# Tuning a minibinder against a bacterial four helix bundle protein

The starting design was a 75-residue minibinder that lay against its target, a bacterial four helix bundle protein, mainly through its first and third helices.

Target sequence: MITSFKYLKVWERADQLAHKIFDMTEAFPKVYLYDLVSQLRRAALSIPTNIAEGCASVHSSEFLQFLNIARRSLSETQYLVGFAFRRQLIQQAELLELESLFIEISKMLNSLMASIRRKKRPLSSLPLTTQHLTLPPG

Starting binder: DEVTKEDVKLVRSLVVFIFREYGKGLPPSPALKKAIKKLKKLIKKYAKSKDEDYREAAAFIAQTLKQMGYMSDDE

Backbone model:
């Protein structure tokens, strides 16, 4: 229910971010192609890819691991965008637009991860109505 | 018919491959078309699972494939 909708929303925003990064880096001087551009594009693509892979994993521990990778990739993308701005490779208007997406995706990732953690609470938190289990409450 | 660990590993690798190919914006290769067909079959198996988590994953994957133009609303 809430998980499917949250996945789609955060994936859509991450995909939008990745496309913006690819478009913006096309204008960068070619001297940056194999270092800055390559790293920035890889980090940006890792975000929607890891969100999707987390969804496909289903198991909560693996799922949270992929979402954490996506969050780290978002932080790396944010750092590299800031570096590009300080090197005067992008304009302030472009930076502000990207920063808005970074904030939105970060909030969505954190909310999704918290939701998954609540859904996968330890067995000791479950009500006794799960009578098919052989374990006594404990 | 239960979703196996092997099914999940295959779905994950198909998702990663298809989503990265989609990001390139090139016409679908024969390999991409084959991967999409295989993923569609596996998510139908997810959709029949008694486990809500597999059904939710199937819904997400189906919706993203539709947005990519790889799956019609009739599927």
């Amino acid at each position: 229910m809430i998980t499917s909708f949250k996945y789609l929303k955060v994936w859509e925003r991450a995909d939008q971010l990745a496309h913006k990064i690819f478009d913006m880096t096309e204008a960068f001087p070619k001297v940056y192609l194999y270092d800055l551009v390559s790293q920035l594009r890889r980090a940006a693509l890792s975000i929607p890819t890891n969100i999707a892979e987390g969804c496909a994993s289903v198991h909560s521990s693996e799922f949270l691991q992929f979402l954490n990778i996506a969050r780290r990739s978002l932080s790396e993308t944010q750092y590299l965008v800031g570096f590009a701005f300080r090197r005067q490779l992008i304009q302030q208007a472009e930076l502000l637009e990207l920063e808005s997406l970074f904030i939105e995706i970060s909030k969505m990732l954190n909310s999704l991860m918290a939701s998954i953690r609540r859904k996968k609470r330890p067995l000791s938190s479950l009500p006794l109505t799960t009578q098919h289990l052989t374990l006594p409450p404990g | 018919d239960e979703v196996t660990k092997e099914d999940v590993k295959l779905v994950r690798s198909l998702v990663v491959f298809i989503f990265r190919e989609y990001g390139k914006g090139l016409p679908p290769s024969p390999a991409l078309k084959k991967a999409i067909k295989k993923l569609k079959k596996l998510i139908k198996k997810y959709a029949k699972s008694k486990d809500e988590d597999y059904r939710e994953a199937a819904a997400f994957i189906a919706q993203t494939l539709k947005q990519m133009g790889y799956m019609s609303d009739d599927e």

From helix 1, Arg12 formed a salt bridge with target Glu62, Val15 covered target Ala52 and Ala56, and Phe19 rested on target Trp11 and Ala52. From helix 3, Phe60 lay among target Tyr7, Leu8, Trp11, Ala52 and Cys55, while Asp53 and Glu56 paired with target Lys119.

All structures and binding effects here were computed, not measured. Each round modified the incumbent, the best design so far, and was compared with it.

## Round 1: Phe19 to Tyr, Tyr46 to Phe, Ala59 to Arg, Phe60 to Leu

This form of the binder was predicted to grip the target far less tightly and was dropped. No reliable pose emerged. The changes altered both phenylalanines on target Trp11 and put a long, charged side chain near target Ser4, but none can be blamed individually.

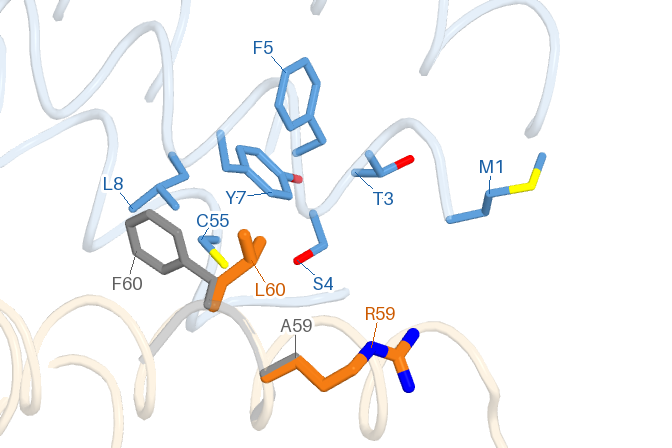
Phe60 to Leu and Ala59 to Arg on the earlier pose near target Ser4, Tyr7 and Leu8, with old side chains gray, new ones orange and target residues blue. These views use one predicted model apiece and draw its polar contacts as dashes; the text counts only contacts that most of the models share.

## Round 2: Arg12 to Trp

The prediction flagged a large affinity loss, so Arg12 stayed. Besides pairing with target Glu62, the arginine had lain along target Glu53, Ala56, Ser57 and Phe66. Tryptophan is bulky and uncharged, probably a poor match for this acidic patch, and the variant could not be placed confidently.

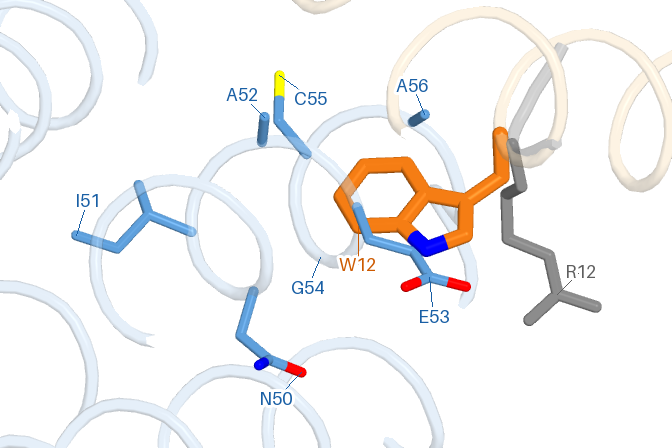
Arg12 to Trp on the earlier pose, near target Glu53 and Ala56.

## Round 3: Glu52 to Asp

The binder with Asp52 was a comparable predicted hit to the incumbent, which was retained. Glu52 had only grazed target Met1 and Lys119. The shorter aspartate kept the charge but made no lasting contact, suggesting that those glancing touches mattered little.

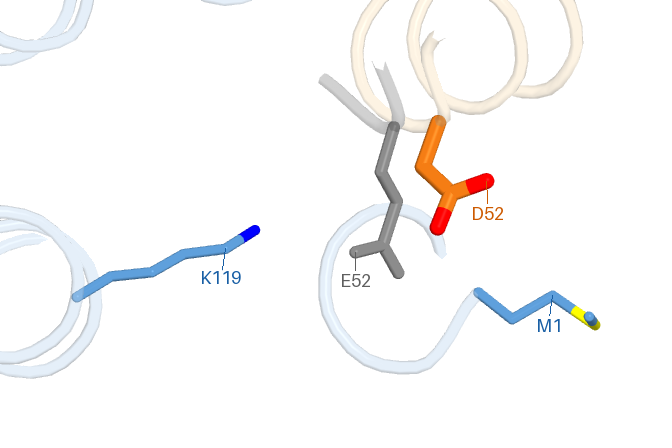
Glu52 to Asp, with target Met1 and Lys119.

## Round 4: Arg12 to Phe

This variant behaved in the model as a badly compromised binder and was discarded. It had no dependable pose. A smaller ring fared no better than tryptophan, which points toward the lost charge and flexibility at target Glu62.

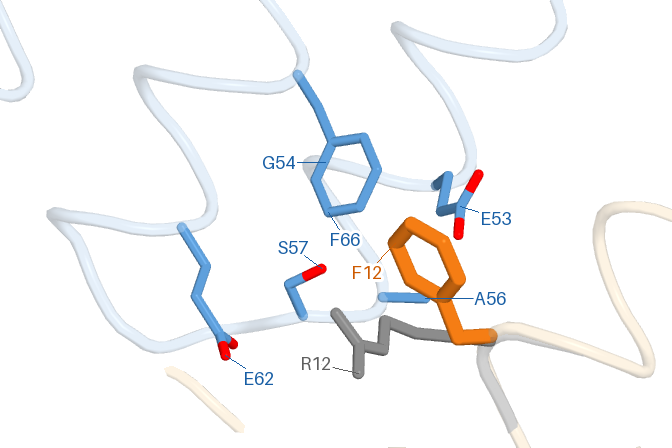
Arg12 to Phe on the earlier pose, near target Glu53, Glu62 and Phe66.

## Round 5: Phe19 to Asn

With Asn19, the binder was predicted to bind much less tightly, so Phe19 remained. Its ring had covered target Trp11 and Ala52. A small polar amide likely cannot replace that hydrophobic surface, and no convincing complex formed.

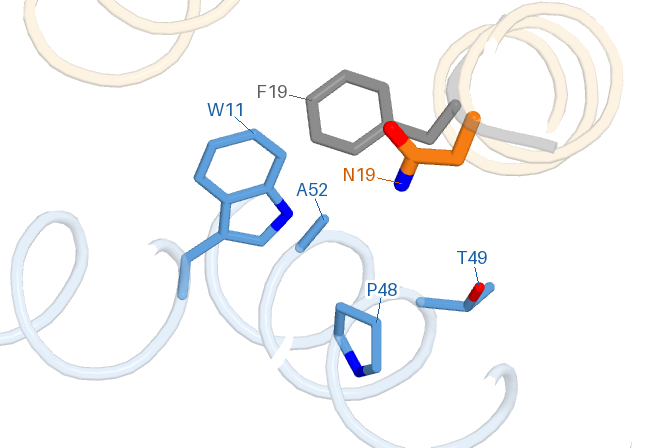
Phe19 to Asn on the earlier pose, near target Trp11 and Ala52.

## Round 6: Arg12 to Phe, Ala57 to Leu, Ile61 to Asp, Gln67 to Met

Where these changes were made, predicted affinity fell sharply, and the set was rejected. The pose was unresolved. Phe12 had already been damaging alone, so little can be learned about enlarging Ala57 near target Cys55, charging position 61, or removing Gln67's hydrogen bond to target Glu12.

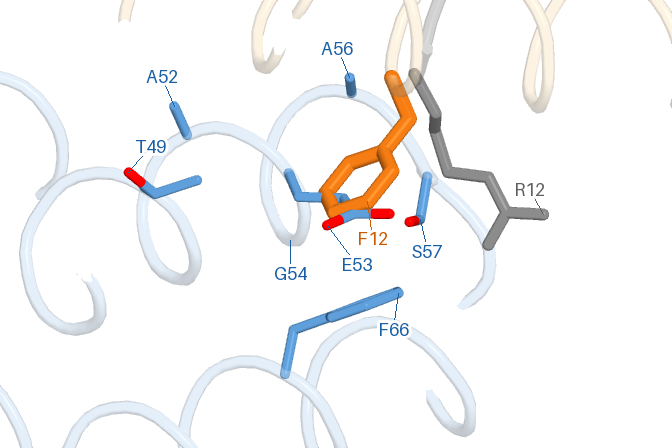
Arg12 to Phe on the earlier pose, beside target Glu53, Ser57 and Phe66.

## Round 7: Glu52 to Ile

The Ile52 form was predicted to hold the target much more weakly and was not kept. It had no trustworthy pose, which Glu52's faint contacts do not explain. Since aspartate was tolerated, this position may need an acidic, or at least polar, side chain.

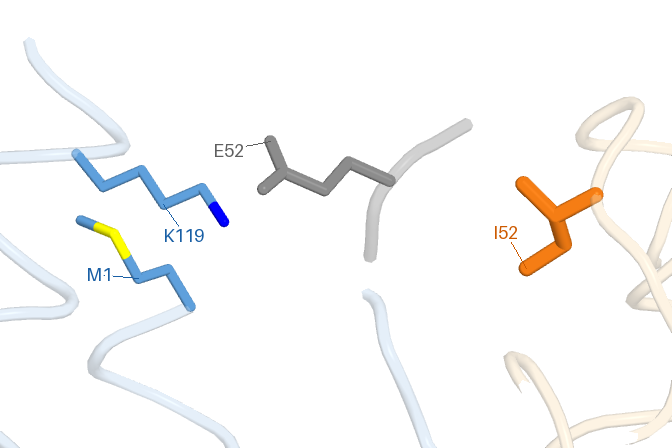
Glu52 to Ile on the earlier pose, with target Met1 and Lys119.

## Round 8: Val16 to Leu, Tyr46 to Phe, Glu56 to Asp, Ile61 to Phe

This set was flagged as making little difference to predicted affinity, and the incumbent stood. Leu16 reached target Ala52 as well as Glu53, Phe46 settled on target Val58, and Phe61 met target Ala56. Asp56 gave up a hydrogen bond to target Met1's backbone but paired with target Lys120 as well as Lys119.

The pose also moved. Binder Val15 traded target Ala52 for Cys55, and Phe19 gained target Tyr7 and Leu8, while Phe60 left target Leu8 and Met68 left target Trp11. Gains and losses may have cancelled.

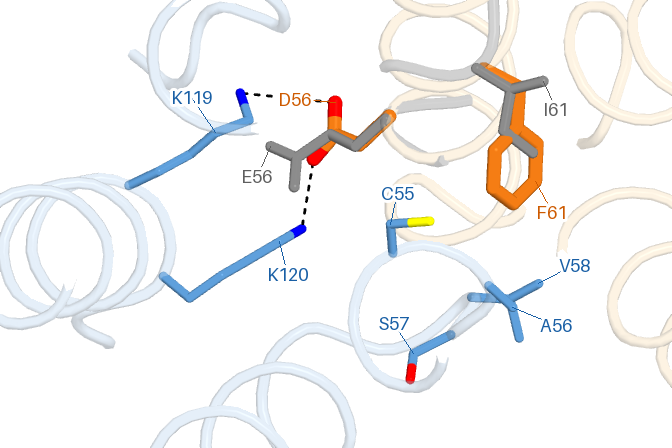
Glu56 to Asp and Ile61 to Phe near target Ala56, Lys119 and Lys120, with the old binder laid onto the new pose.

## Round 9: Val15 to Arg

The binder with Arg15 was a weaker predicted hit than the incumbent and was set aside. Valine had sat against target Ala52 and Ala56, a small nonpolar surface that probably has little to offer a long, charged side chain. The variant's placement was uncertain.

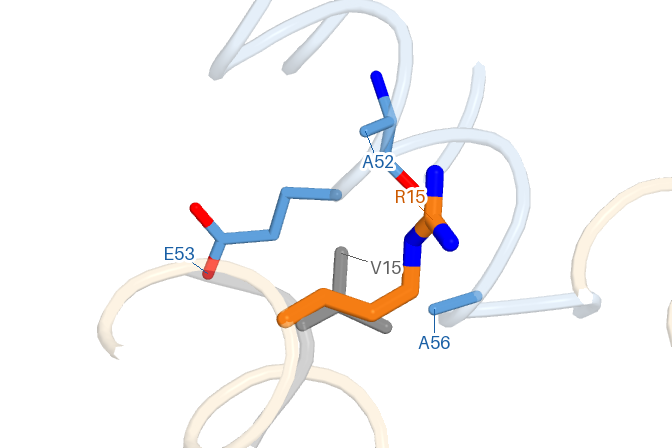
Val15 to Arg on the earlier pose, near target Ala52, Glu53 and Ala56.

## Round 10: Ala59 to Thr

The Thr59 variant was computed to be equivalent to the incumbent, so Ala59 stayed. Threonine turned a faint touch on target Ser4 into proper packing, but that extra contact apparently added little.

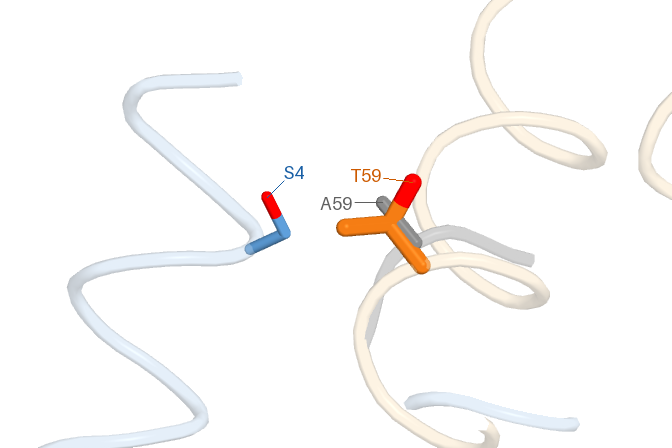
Ala59 to Thr, beside target Ser4.

## Round 11: Gln67 to Asn

With Asn67, the binder was predicted to bind far more tightly, and it became the incumbent. Glutamine had hydrogen-bonded to target Glu12, whereas the shorter amide bonded to target Ser4.

The pose shifted, with the same exchanges at binder Val15, Phe19, Phe60 and Met68 as in round 8. Those had brought no net gain there, so the new hydrogen bond may be what made this seating favorable.

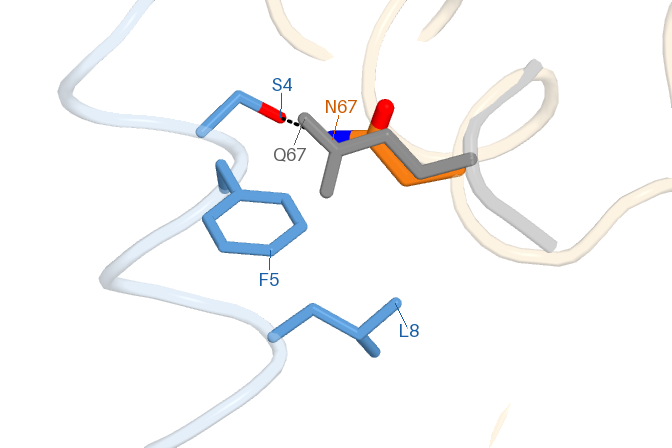
Gln67 to Asn near target Ser4, Phe5 and Leu8, with the old binder laid onto the new pose.

## Round 12: Gln63 to Phe

Where Phe63 was introduced, modelled affinity dropped steeply, and the change was not kept. Gln63 had been lying against target Met1 and Ser4, but the ring went to target Leu8 and the binder moved. Binder Val15 regained target Ala52, while Phe19 lost target Tyr7 and Leu8, and Tyr22 also lost Leu8. The ring seems to have disturbed the new seating.

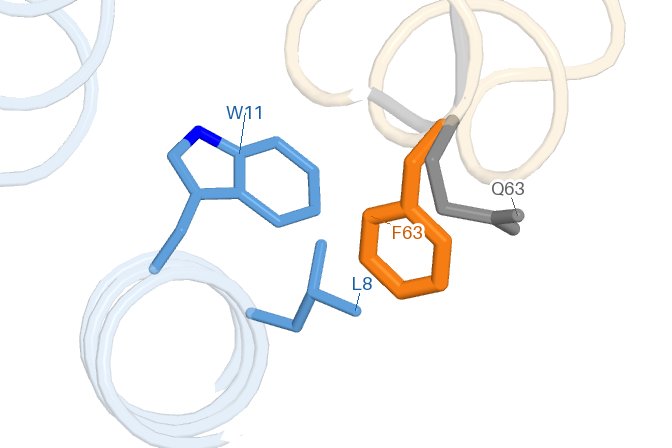
Gln63 to Phe near target Leu8 and Trp11, with the old binder laid onto the new pose.

## Round 13: Val16 to Leu, Arg20 to Ala, Phe60 to Arg, Gln63 to Phe

This form was predicted to grip more tightly, and all four changes were carried forward. Leu16 added target Ala52, while position 20 had no lasting contact before or after. Arg60 gave up Phe60's packing on target Thr3, Ser4 and Tyr7, kept target Cys55 and Phe63, and hydrogen-bonded to the backbone of target Cys55 and Ser57.

This time the binder's Phe63 lay on target Met1, Ser4 and Phe5. Elsewhere, Phe19 lost target Leu8, and Thr64 lost its hydrogen bonds to target Ser4. Replacing the ring at position 60 may have made room for one at 63, though no change was isolated as the cause.

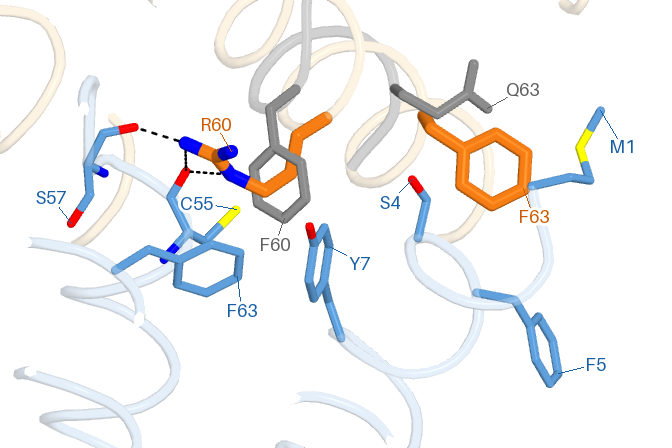
Phe60 to Arg and Gln63 to Phe, with target Ser4, Phe5, Cys55 and Ser57.

## Round 14: Glu52 to Leu

The prediction flagged a severe affinity loss, and Glu52 was retained. The glutamate had no persistent target contact, yet leucine left the binder without a credible pose. As with isoleucine, the contacts offer no explanation, though overall charge or the binder's own stability could be involved.

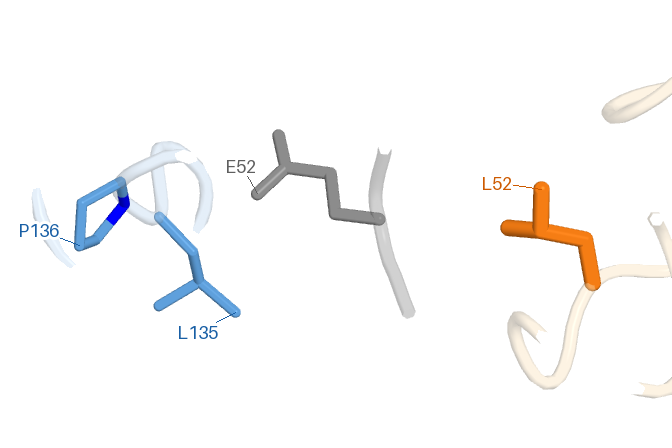
Glu52 to Leu on the earlier pose, with target Leu135 and Pro136.

## Round 15: Tyr22 to Arg, Gly23 to Ser, Arg60 to Leu, Phe63 to Leu

This binder was a predicted hit on a par with the incumbent and was not adopted. Arg22 kept target Trp11 but lost tyrosine's contacts with target Leu8 and Glu12. Leu60 packed on target Ser4 and Phe63 without arginine's backbone bonds, Leu63 no longer reached target Phe5, and Tyr46 left target Val58.

In return, Ser23 packed on target Trp11 and hydrogen-bonded to target Asp15 and His19, while Thr64 regained target Ser4 and met Tyr7. These gains plausibly offset the losses.

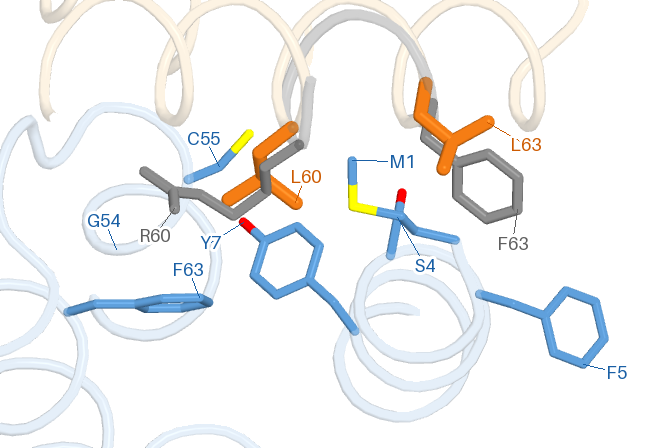
Arg60 to Leu and Phe63 to Leu, near target Ser4, Phe5 and Cys55.

## Round 16: Val8 to Thr, Phe19 to Asn, Tyr54 to Asn, Arg60 to Leu

This variant was modelled as a heavily compromised binder and was dropped. No reliable pose was found. Val8 and Tyr54 had both packed on target Val58, and both replacements were more polar. Asn19 had been very costly alone and may suffice as an explanation, whereas Leu60 had been tolerated in round 15's combination.

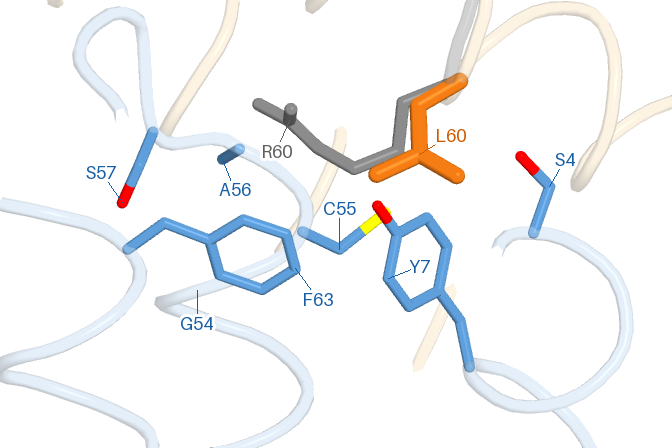
Arg60 to Leu on the earlier pose, near target Cys55, Ser57 and Phe63.

## Round 17: Tyr54 to Phe

With Phe54, the binder was expected to bind about as tightly, so Tyr54 stayed. Both rings packed on target Val58, suggesting that the hydroxyl contributes little.

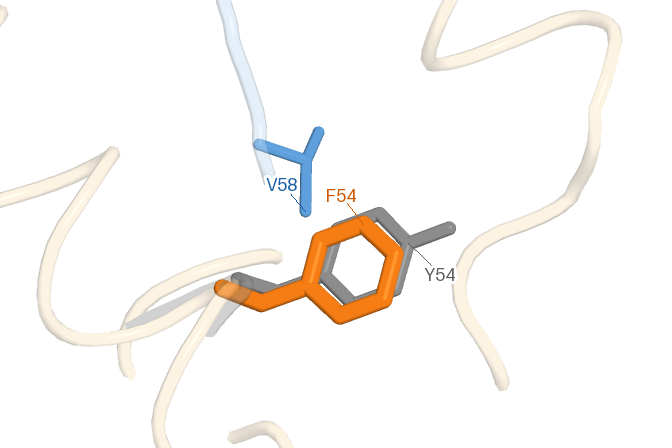
Tyr54 to Phe, against target Val58.

## Round 18: Thr64 to Ile

Where Ile64 was introduced, predicted affinity climbed, and the change was kept. Threonine, no longer bonded to target Ser4, had packed only on target Cys55. Isoleucine kept that contact and reached target Tyr7, although binder Val15 lost Cys55. Replacing an underused hydroxyl with hydrocarbon probably suited this nonpolar spot.

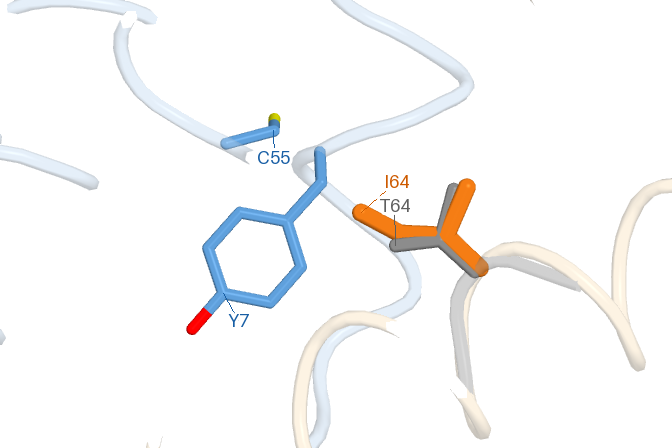
Thr64 to Ile, with target Tyr7 and Cys55.

## What this target wants from a binder

The best design overall came from round 18. It carried Leu16, Ala20, Arg60, Phe63, Ile64 and Asn67, had a confidently modelled interface, and was predicted to bind far better than the start.

Final binder: DEVTKEDVKLVRSLVLFIFAEYGKGLPPSPALKKAIKKLKKLIKKYAKSKDEDYREAAARIAFILKNMGYMSDDE

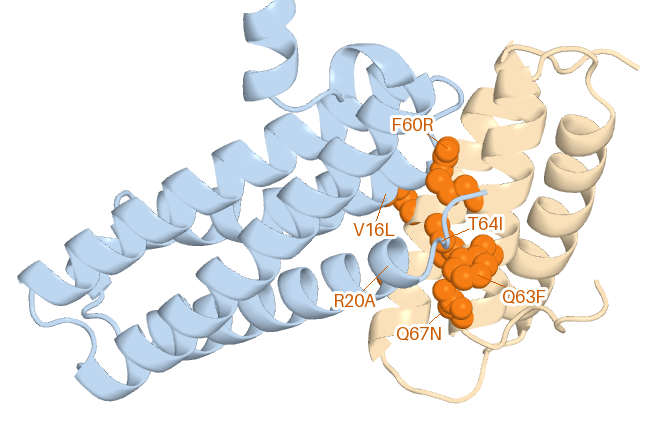
The final complex, with the target pale blue, the binder pale orange and side chains that differ from the start as orange spheres.

On binder helix 1, the predictions favor arginine at 12, which ended up paired with target Glu53 and Glu62. They also favor a compact hydrophobe at 15 against target Ala56, and phenylalanine at 19 against target Trp11, Ala52 and Cys55.

On helix 3, they favor isoleucine at 64 against target Tyr7 and Cys55, and asparagine over glutamine at 67, although its bond to target Ser4 was not evident in the final interface. Arg60 at the target backbone and Phe63 on target Phe5 were supported only as part of a combination. Either tyrosine or phenylalanine at 54 covered target Val58, and an acid at 56 paired with target Lys119.

The predictions argue against aromatics at 12, arginine at 15, asparagine at 19, and phenylalanine at 63 while Phe60 remains. They also disfavor isoleucine or leucine in place of the acid at 52, even though that position hardly meets the target.